Fitting a nanobody to a bacterial glutaredoxin family protein

The target was a glutaredoxin family protein from an Actinomycetota bacterium, possibly just one domain of it. Its site was made mostly of loops, bordered by parts of two helices and a strand. All structures and effects here were computed rather than measured, with each effect resting on how a prediction model scored the interface.

Target sequence: MGTTPPVTVYSLTTCGWSRKAKDYFRQRGIEAFVIEYDTAGPALQQKMSAEMRKEGADGFPFVRIGGRVVKGYDPAAYDRLLRGA

Starting nanobody: QVQLQESGGGLVQAGGSLRLSCAASGNTFDIYQMGWYRQAPGKERELVASITFDGGTLYADSVKGRFTISRDNAKNTVYLQMNSLKPEDTAVYYCAARAGGNGGSFGIFESAYDYWGQGTQVTVSS

Modelled complex:
Amino acid sequence: MGTTPPVTVYSLTTCGWSRKAKDYFRQRGIEAFVIEYDTAGPALQQKMSAEMRKEGADGFPFVRIGGRVVKGYDPAAYDRLLRGA
Amino acid sequence: QVQLQESGGGLVQAGGSLRLSCAASGNTFDIYQMGWYRQAPGKERELVASITFDGGTLYADSVKGRFTISRDNAKNTVYLQMNSLKPEDTAVYYCAARAGGNGGSFGIFESAYDYWGQGTQVTVSS
Repeated sequence: MGTTPPVTVYSLTTCGWSRKAKDYFRQRGIEAFVIEYDTAGPALQQKMSAEMRKEGADGFPFVRIGGRVVKGYDPAAYDRLLRGA
Repeated sequence: QVQLQESGGGLVQAGGSLRLSCAASGNTFDIYQMGWYRQAPGKERELVASITFDGGTLYADSVKGRFTISRDNAKNTVYLQMNSLKPEDTAVYYCAARAGGNGGSFGIFESAYDYWGQGTQVTVSS
């Protein structure tokens, strides 16, 4: 499959690094599925937090590319996972 | 090392206001994020509000619209303006700080914070 792997970004609307992660994918024409934690309801926030804790993440952005997690804004890691997906 | 000094706690009637301050000292050039946590008797410590160097904020749902976090970077000081206080806000309030070298992220769990103050008691009576 020559398509881009699915990308999900857990983000905060007020976080500069979350904005940079979203910009990274937008600039490359990649349609990321973005969920803004700070505007989500409490039930969704709890689910997001549980997923993040399970992956050892403590903050945003929390990025999933295919089945692999990148904790924080790390464009080198994003590049690597997009190439080898 | 970073030292955090809280002030502004005390006793206040329900509906009242308090302003907490937390001054950071020591090797502070590296601090990206500061926040306020609170712990009521018999409960786990929980996030109240946090703020990054560039002004990004996050609030607990229970305090949205009533509490405002702000930051004076020139003074390395974070503030928590607490309005419309309720007895449920009674807790020890802790200042916390996170160093900037933690992977380019905005931390939301207390494990993300490197430095903690001693806490200041806030008591809201009816």

Numbering runs sequentially along each chain, with no antibody scheme, and every swap was in the binder. At the start, the binder's CDR3 lay along the target's loop from A57 to F60 and reached its C15, Y73 and the helix bearing M52. CDR2 met the target's T14 and D38, while Y32 of CDR1 rested against the target's W17.

The first design was G104H/F109G, both in CDR3. G104 had shared a backbone hydrogen bond with the target's Y73, and F109 had lain against its S49, M52, R53, A57 and D58. The predicted effect was negative, and the binder could not be placed reliably. Removing so broadly engaged a ring was a plausible cause, though histidine may have contributed.

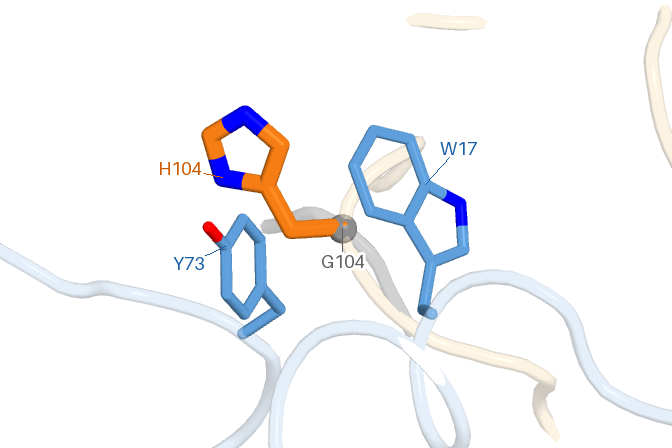
G104H near the target's W17 and Y73, with the old side chain gray, the new one orange and target residues blue. Each close-up shows one of several predicted models, with close polar atoms joined by dashes; the text follows the consensus of the predictions, so the two can differ.

T57S/F109G removed the same ring and trimmed a CDR2 threonine whose backbone had bonded to the target's T14. It was inferior to the start by the score, again with an uncertain pose. Serine can make the same backbone bond, so suspicion fell on F109G, the swap common to both designs.

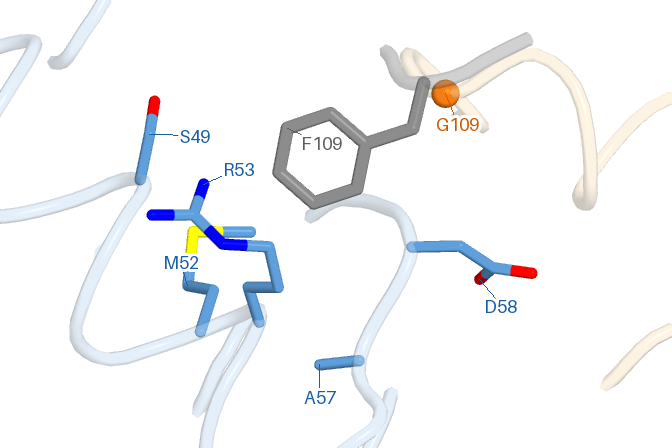
F109G with the target's S49, M52, R53, A57 and D58.

S105L/I108V changed two CDR3 residues. S105 had only grazed the target, while I108 had touched its Y37 and F60 and bonded to its D58 backbone. The predicted effect was positive, and this became the running best. L105 settled against the target's G59 and F60, and V108 kept the F60 contact and the backbone bond. The target's D58 lost a salt bridge to the binder's R98 but gained hydrogen bonds from S111 and A112, and the binder's L58 reached the target's L12. Added nonpolar cover and a reseated loop probably helped, though neither swap could be credited alone.

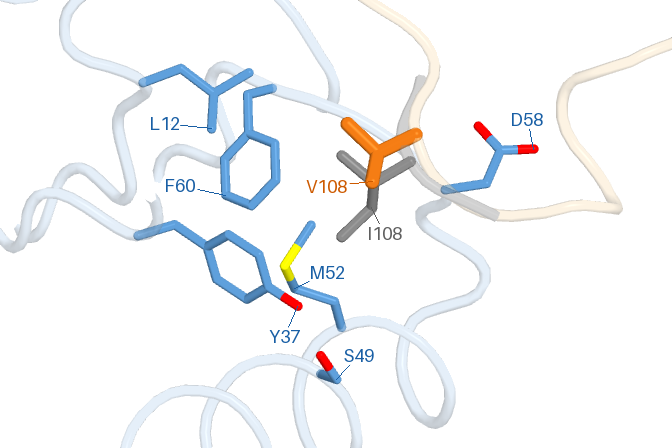
I108V among the target's L12, Y37, S49, M52, D58 and F60.

Next came G104L/F106L. G104 had held the bond to the target's Y73, and F106 had covered its L12 and C15 while pairing with its F60 backbone. By the score the design was far inferior, and no dependable pose emerged. Leucine may have filled the ring's place poorly, or the loop may have needed the glycine.

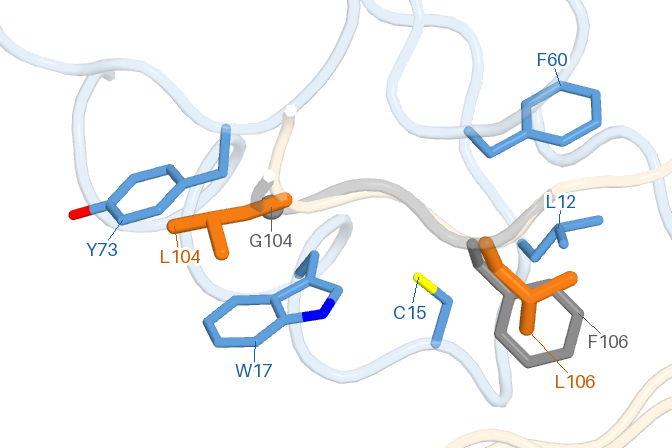
F106L/G104L with the target's L12, C15, W17, F60 and Y73.

F106R/S111H replaced that ring together with the serine bonded to the target's D58. The predicted effect was strongly negative, with no clear placement of the binder. A charged side chain would seem ill suited to the nonpolar patch at the target's L12 and C15, and histidine may have been too bulky to stand in for serine.

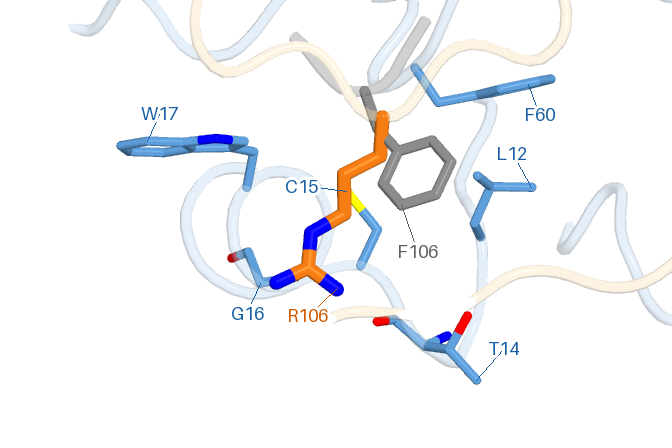
F106R, laid onto the earlier design's pose, with the target's L12, T14, C15, G16, W17 and F60.

In N102Y/F106Y, tyrosines replaced F106 and a CDR3 asparagine that had leaned on the target's W17. This proved inferior by the score. Y106 reproduced the phenylalanine's contacts, but Y102 found no consistent partner, and the binder's L58 left the target's L12. The missing W17 contact made N102Y the likelier culprit.

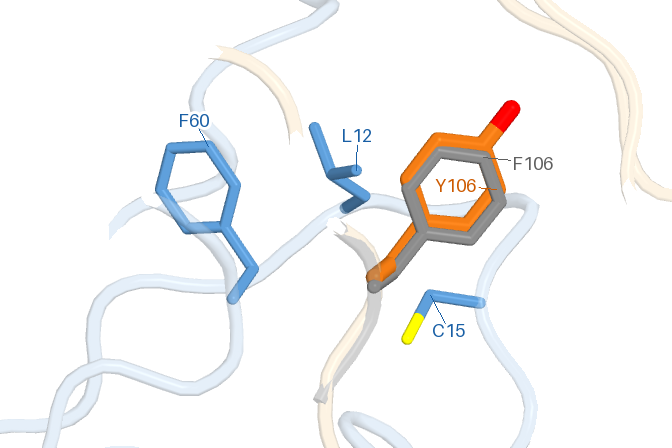
F106Y beside the target's L12, C15 and F60.

F106Y/F109L altered the ring at the target's L12 and C15 and the one spanning its S49, M52, R53 and D58. The predicted effect was sharply negative, and the pose became unreliable. Since Y106 had just been accommodated, leucine at 109 was probably too poor a match for the broad surface that phenylalanine had covered.

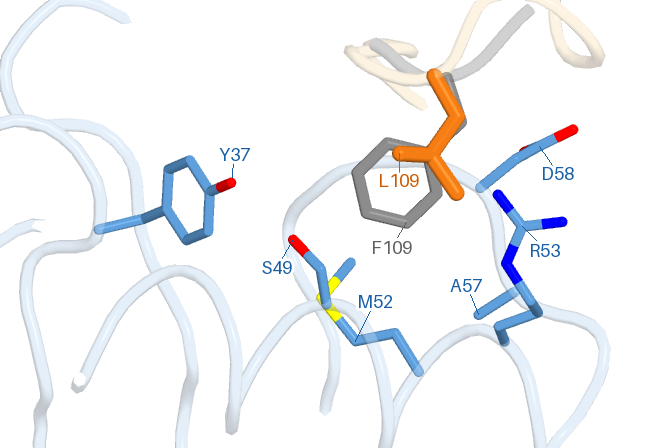
F109L with the target's Y37, S49, M52, R53, A57 and D58.

G103M/A112V enlarged two small CDR3 residues. G103 had brushed the target's G72 and Y73, and A112 had both touched and hydrogen-bonded to its D58. The predicted effect was neutral, so the running best stood. M103 only skimmed the target. V112 still touched the target's D58, but the bonds to it from positions 109, 111 and 112 disappeared. The contacts did not explain why those losses cost so little.

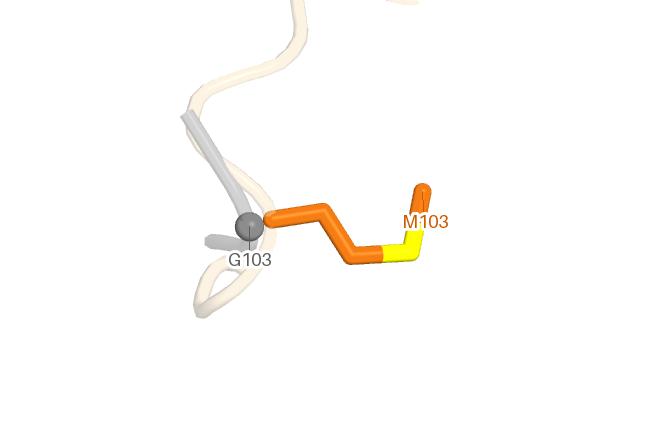
G103M, with no target residue close enough to be drawn.

G56D/F106Y paired the tyrosine swap at the target's L12 and C15 with a change to a CDR2 glycine that had scarcely reached its T14. The design was superior by the score, and both swaps were carried forward. Y106 kept the ring's contacts, while D56 hydrogen-bonded to the backbone of the target's G16. That glycine sits at the start of a helix, where free amide groups often welcome a carboxylate. This was an attractive explanation, although D56 was never tested alone.

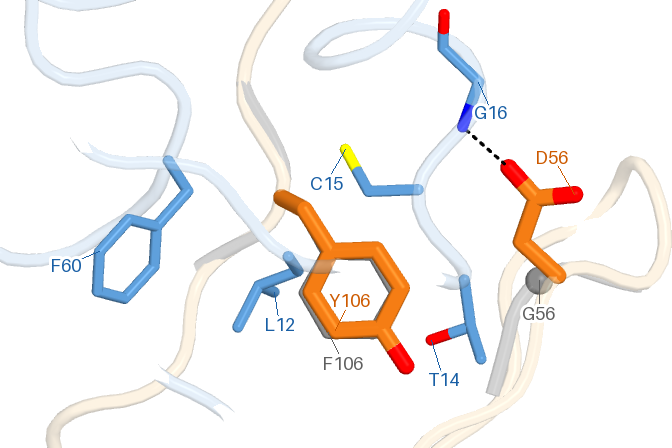
F106Y/G56D with the target's L12, T14, C15, G16 and F60.

G104K/V108I put lysine at the glycine bonded to the target's Y73 and restored isoleucine where valine had met its D58 and F60. A large negative effect was predicted, with no trustworthy pose. Isoleucine had been compatible with the starting pose, which pointed toward the lysine.

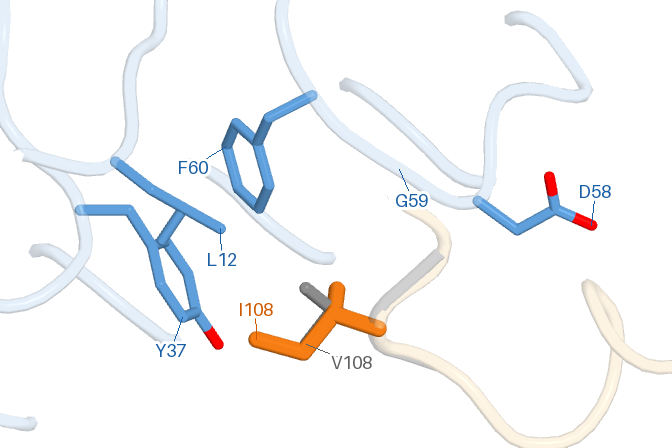
V108I near the target's L12, Y37, D58, G59 and F60.

G104R/L105D changed the same glycine and the leucine lying against the target's G59 and F60. It came out far inferior by the score. R104 kept the backbone bond and lay along the target's W17 and Y73, but D105 sat close to the target's D58. That residue lost its bond from the binder's S111, and the binder's Y32 lost one to W17. Trading a nonpolar contact for two neighboring negative charges probably did much of the harm.

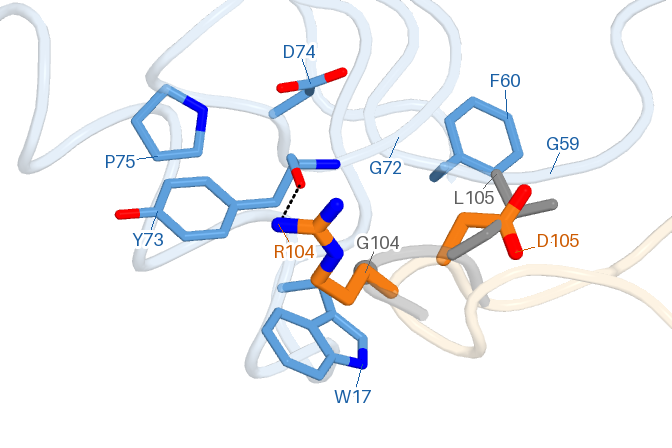
G104R/L105D with the target's W17, G59, F60, G72, Y73, D74 and P75.

S111D/A112H replaced two residues that had both hydrogen-bonded to the target's D58. The predicted effect was heavily negative, and the binder's position was left unresolved. Charge repulsion again seemed likely, perhaps compounded by the bulk of histidine.

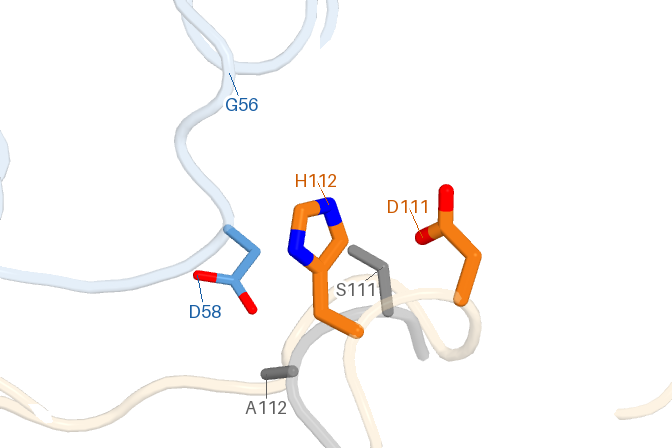
A112H/S111D beside the target's G56 and D58.

D56Y/A112Y put rings in place of the aspartate bonded to the target's G16 and the alanine at its D58. The score judged it far inferior. Y112 preserved the alanine's contacts, and Y56 lay against the target's T14 and C15, bonding to both. However, the G16 bond was gone, and the binder lost its T57 bond to T14, its L58 contact with L12 and its Y106 contact with C15. The new ring at 56 appeared to have displaced more useful interactions than it supplied.

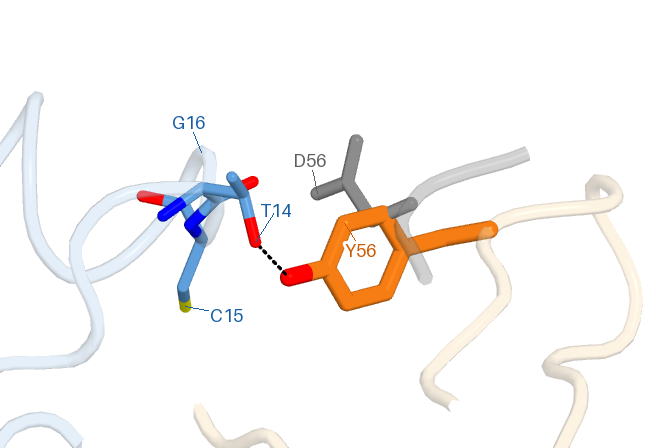
D56Y with the target's T14, C15 and G16.

G104R/L105Y returned to the glycine at the target's Y73 and the leucine at its G59 and F60. Here the predicted effect was negative. R104 again lay along the target's W17 and Y73, while Y105 bonded to its D58 and G59 and reached K71 and G72, giving up F60. The smaller loss than with G104R/L105D suggested that tyrosine suited this spot better than aspartate. The added contacts did not explain the remaining deficit.

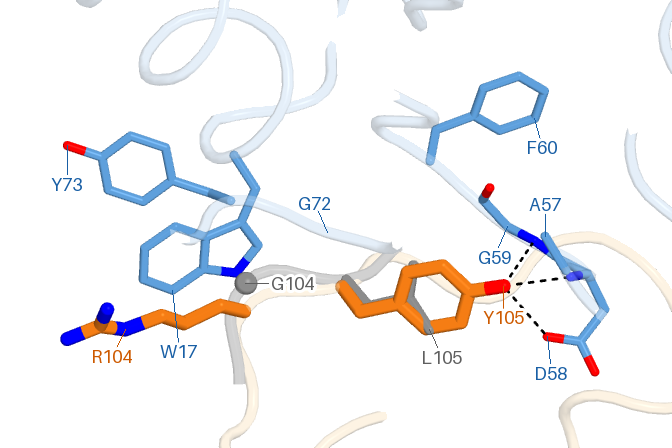
L105Y/G104R among the target's W17, A57, D58, G59, F60, G72 and Y73.

D56N/G104M neutralized the side chain bonded to the target's G16 and enlarged the glycine bonded to its Y73. The result was far inferior by the score, with no convincing pose. Losing either the charge at the helix end or glycine's backbone freedom could have been responsible.

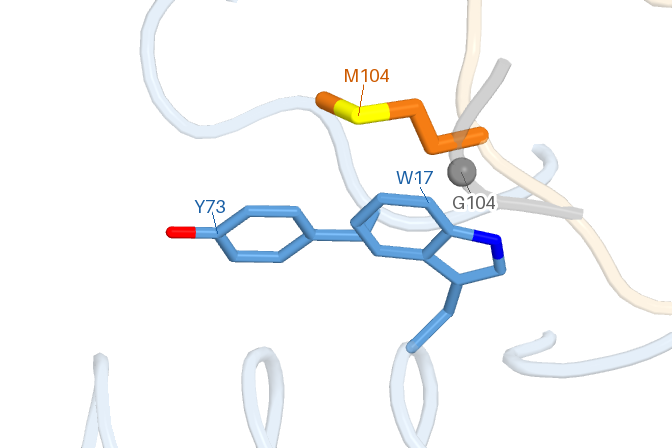
G104M next to the target's W17 and Y73.

D56S/L58F changed two CDR2 residues, which had contacted the target's G16 and L12 respectively. The predicted effect was strongly negative, and the binder found no settled position. Serine may have been too short, or missed the charge, and phenylalanine may have crowded the target's loop.

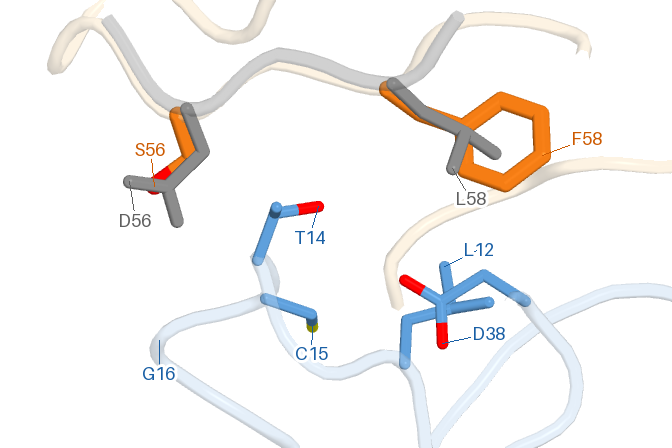
L58F/D56S with the target's L12, T14, C15, G16 and D38.

D30N/G103N introduced asparagines in CDR1 and CDR3, where neither old residue had kept a regular contact with the target. The predicted effect was positive, making this the running best. N30 stayed clear and N103 only grazed the target's Y73, but the binder's N102 regained its contact with the target's W17. A subtle shift in the loop may have helped, though the contacts gave no firm explanation.

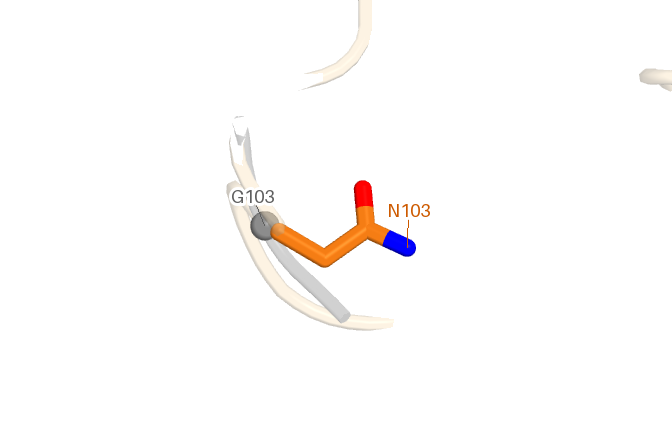
G103N, with no target residue near enough to be drawn.

G104K/D114N changed the glycine bonded to the target's Y73 and a CDR3 aspartate with no lasting target contact. It was far inferior by the score, and its pose was uncertain. Every design that replaced G104 had lost ground, always alongside another swap. Because arginine there had kept the backbone bond, a preference for glycine's conformations seemed likelier than a simple lack of room.

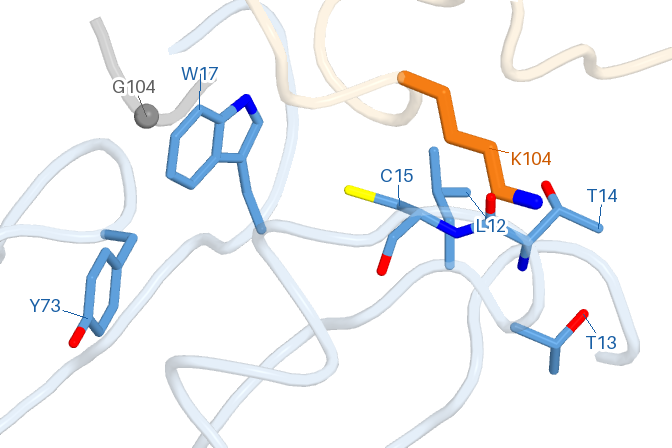
G104K, laid onto the earlier design's pose, with the target's L12, T13, T14, C15, W17 and Y73.

The best design overall carried D30N/G56D/G103N/S105L/F106Y/I108V. It was far superior to the start by the score, and its interface was predicted with confidence.

Final sequence: QVQLQESGGGLVQAGGSLRLSCAASGNTFNIYQMGWYRQAPGKERELVASITFDGDTLYADSVKGRFTISRDNAKNTVYLQMNSLKPEDTAVYYCAARAGGNNGLYGVFESAYDYWGQGTQVTVSS

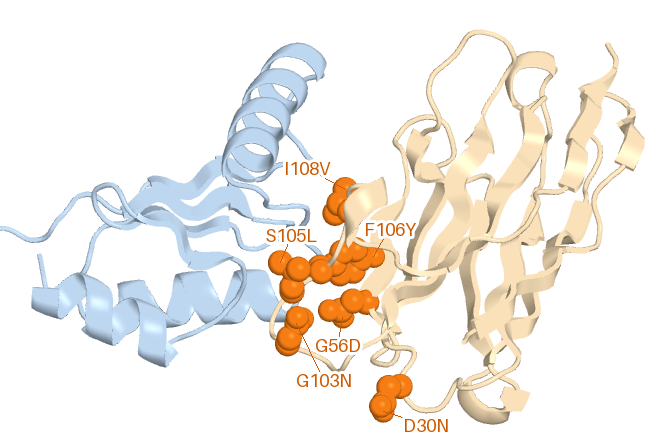
The final complex, with the target pale blue, the binder pale orange and the side chains that differ from the start as orange spheres.

For this target, the predictions favored a CDR3 that made backbone bonds to the target's D58, F60 and Y73, with glycine at binder position 104. They favored an aromatic ring at 106 over the target's L12 and C15, and phenylalanine at 109 against its S49, M52 and R53. Leucine at 105 and valine at 108 covered the target's F60, while serine at 111 and a small residue at 112 bonded to its D58. The preferred CDR2 offered aspartate at 56 to the target's G16 backbone and kept the bond from T57 to its T14. The binder's Y32 and N102 flanked the target's W17.

The predictions went against designs that placed acids beside the target's D58, removed either CDR3 ring, or replaced the binder's G104 or D56. Since all swaps came in pairs, these remained inferences about single positions. Larger side chains that added contacts were no guarantee of a better predicted interface.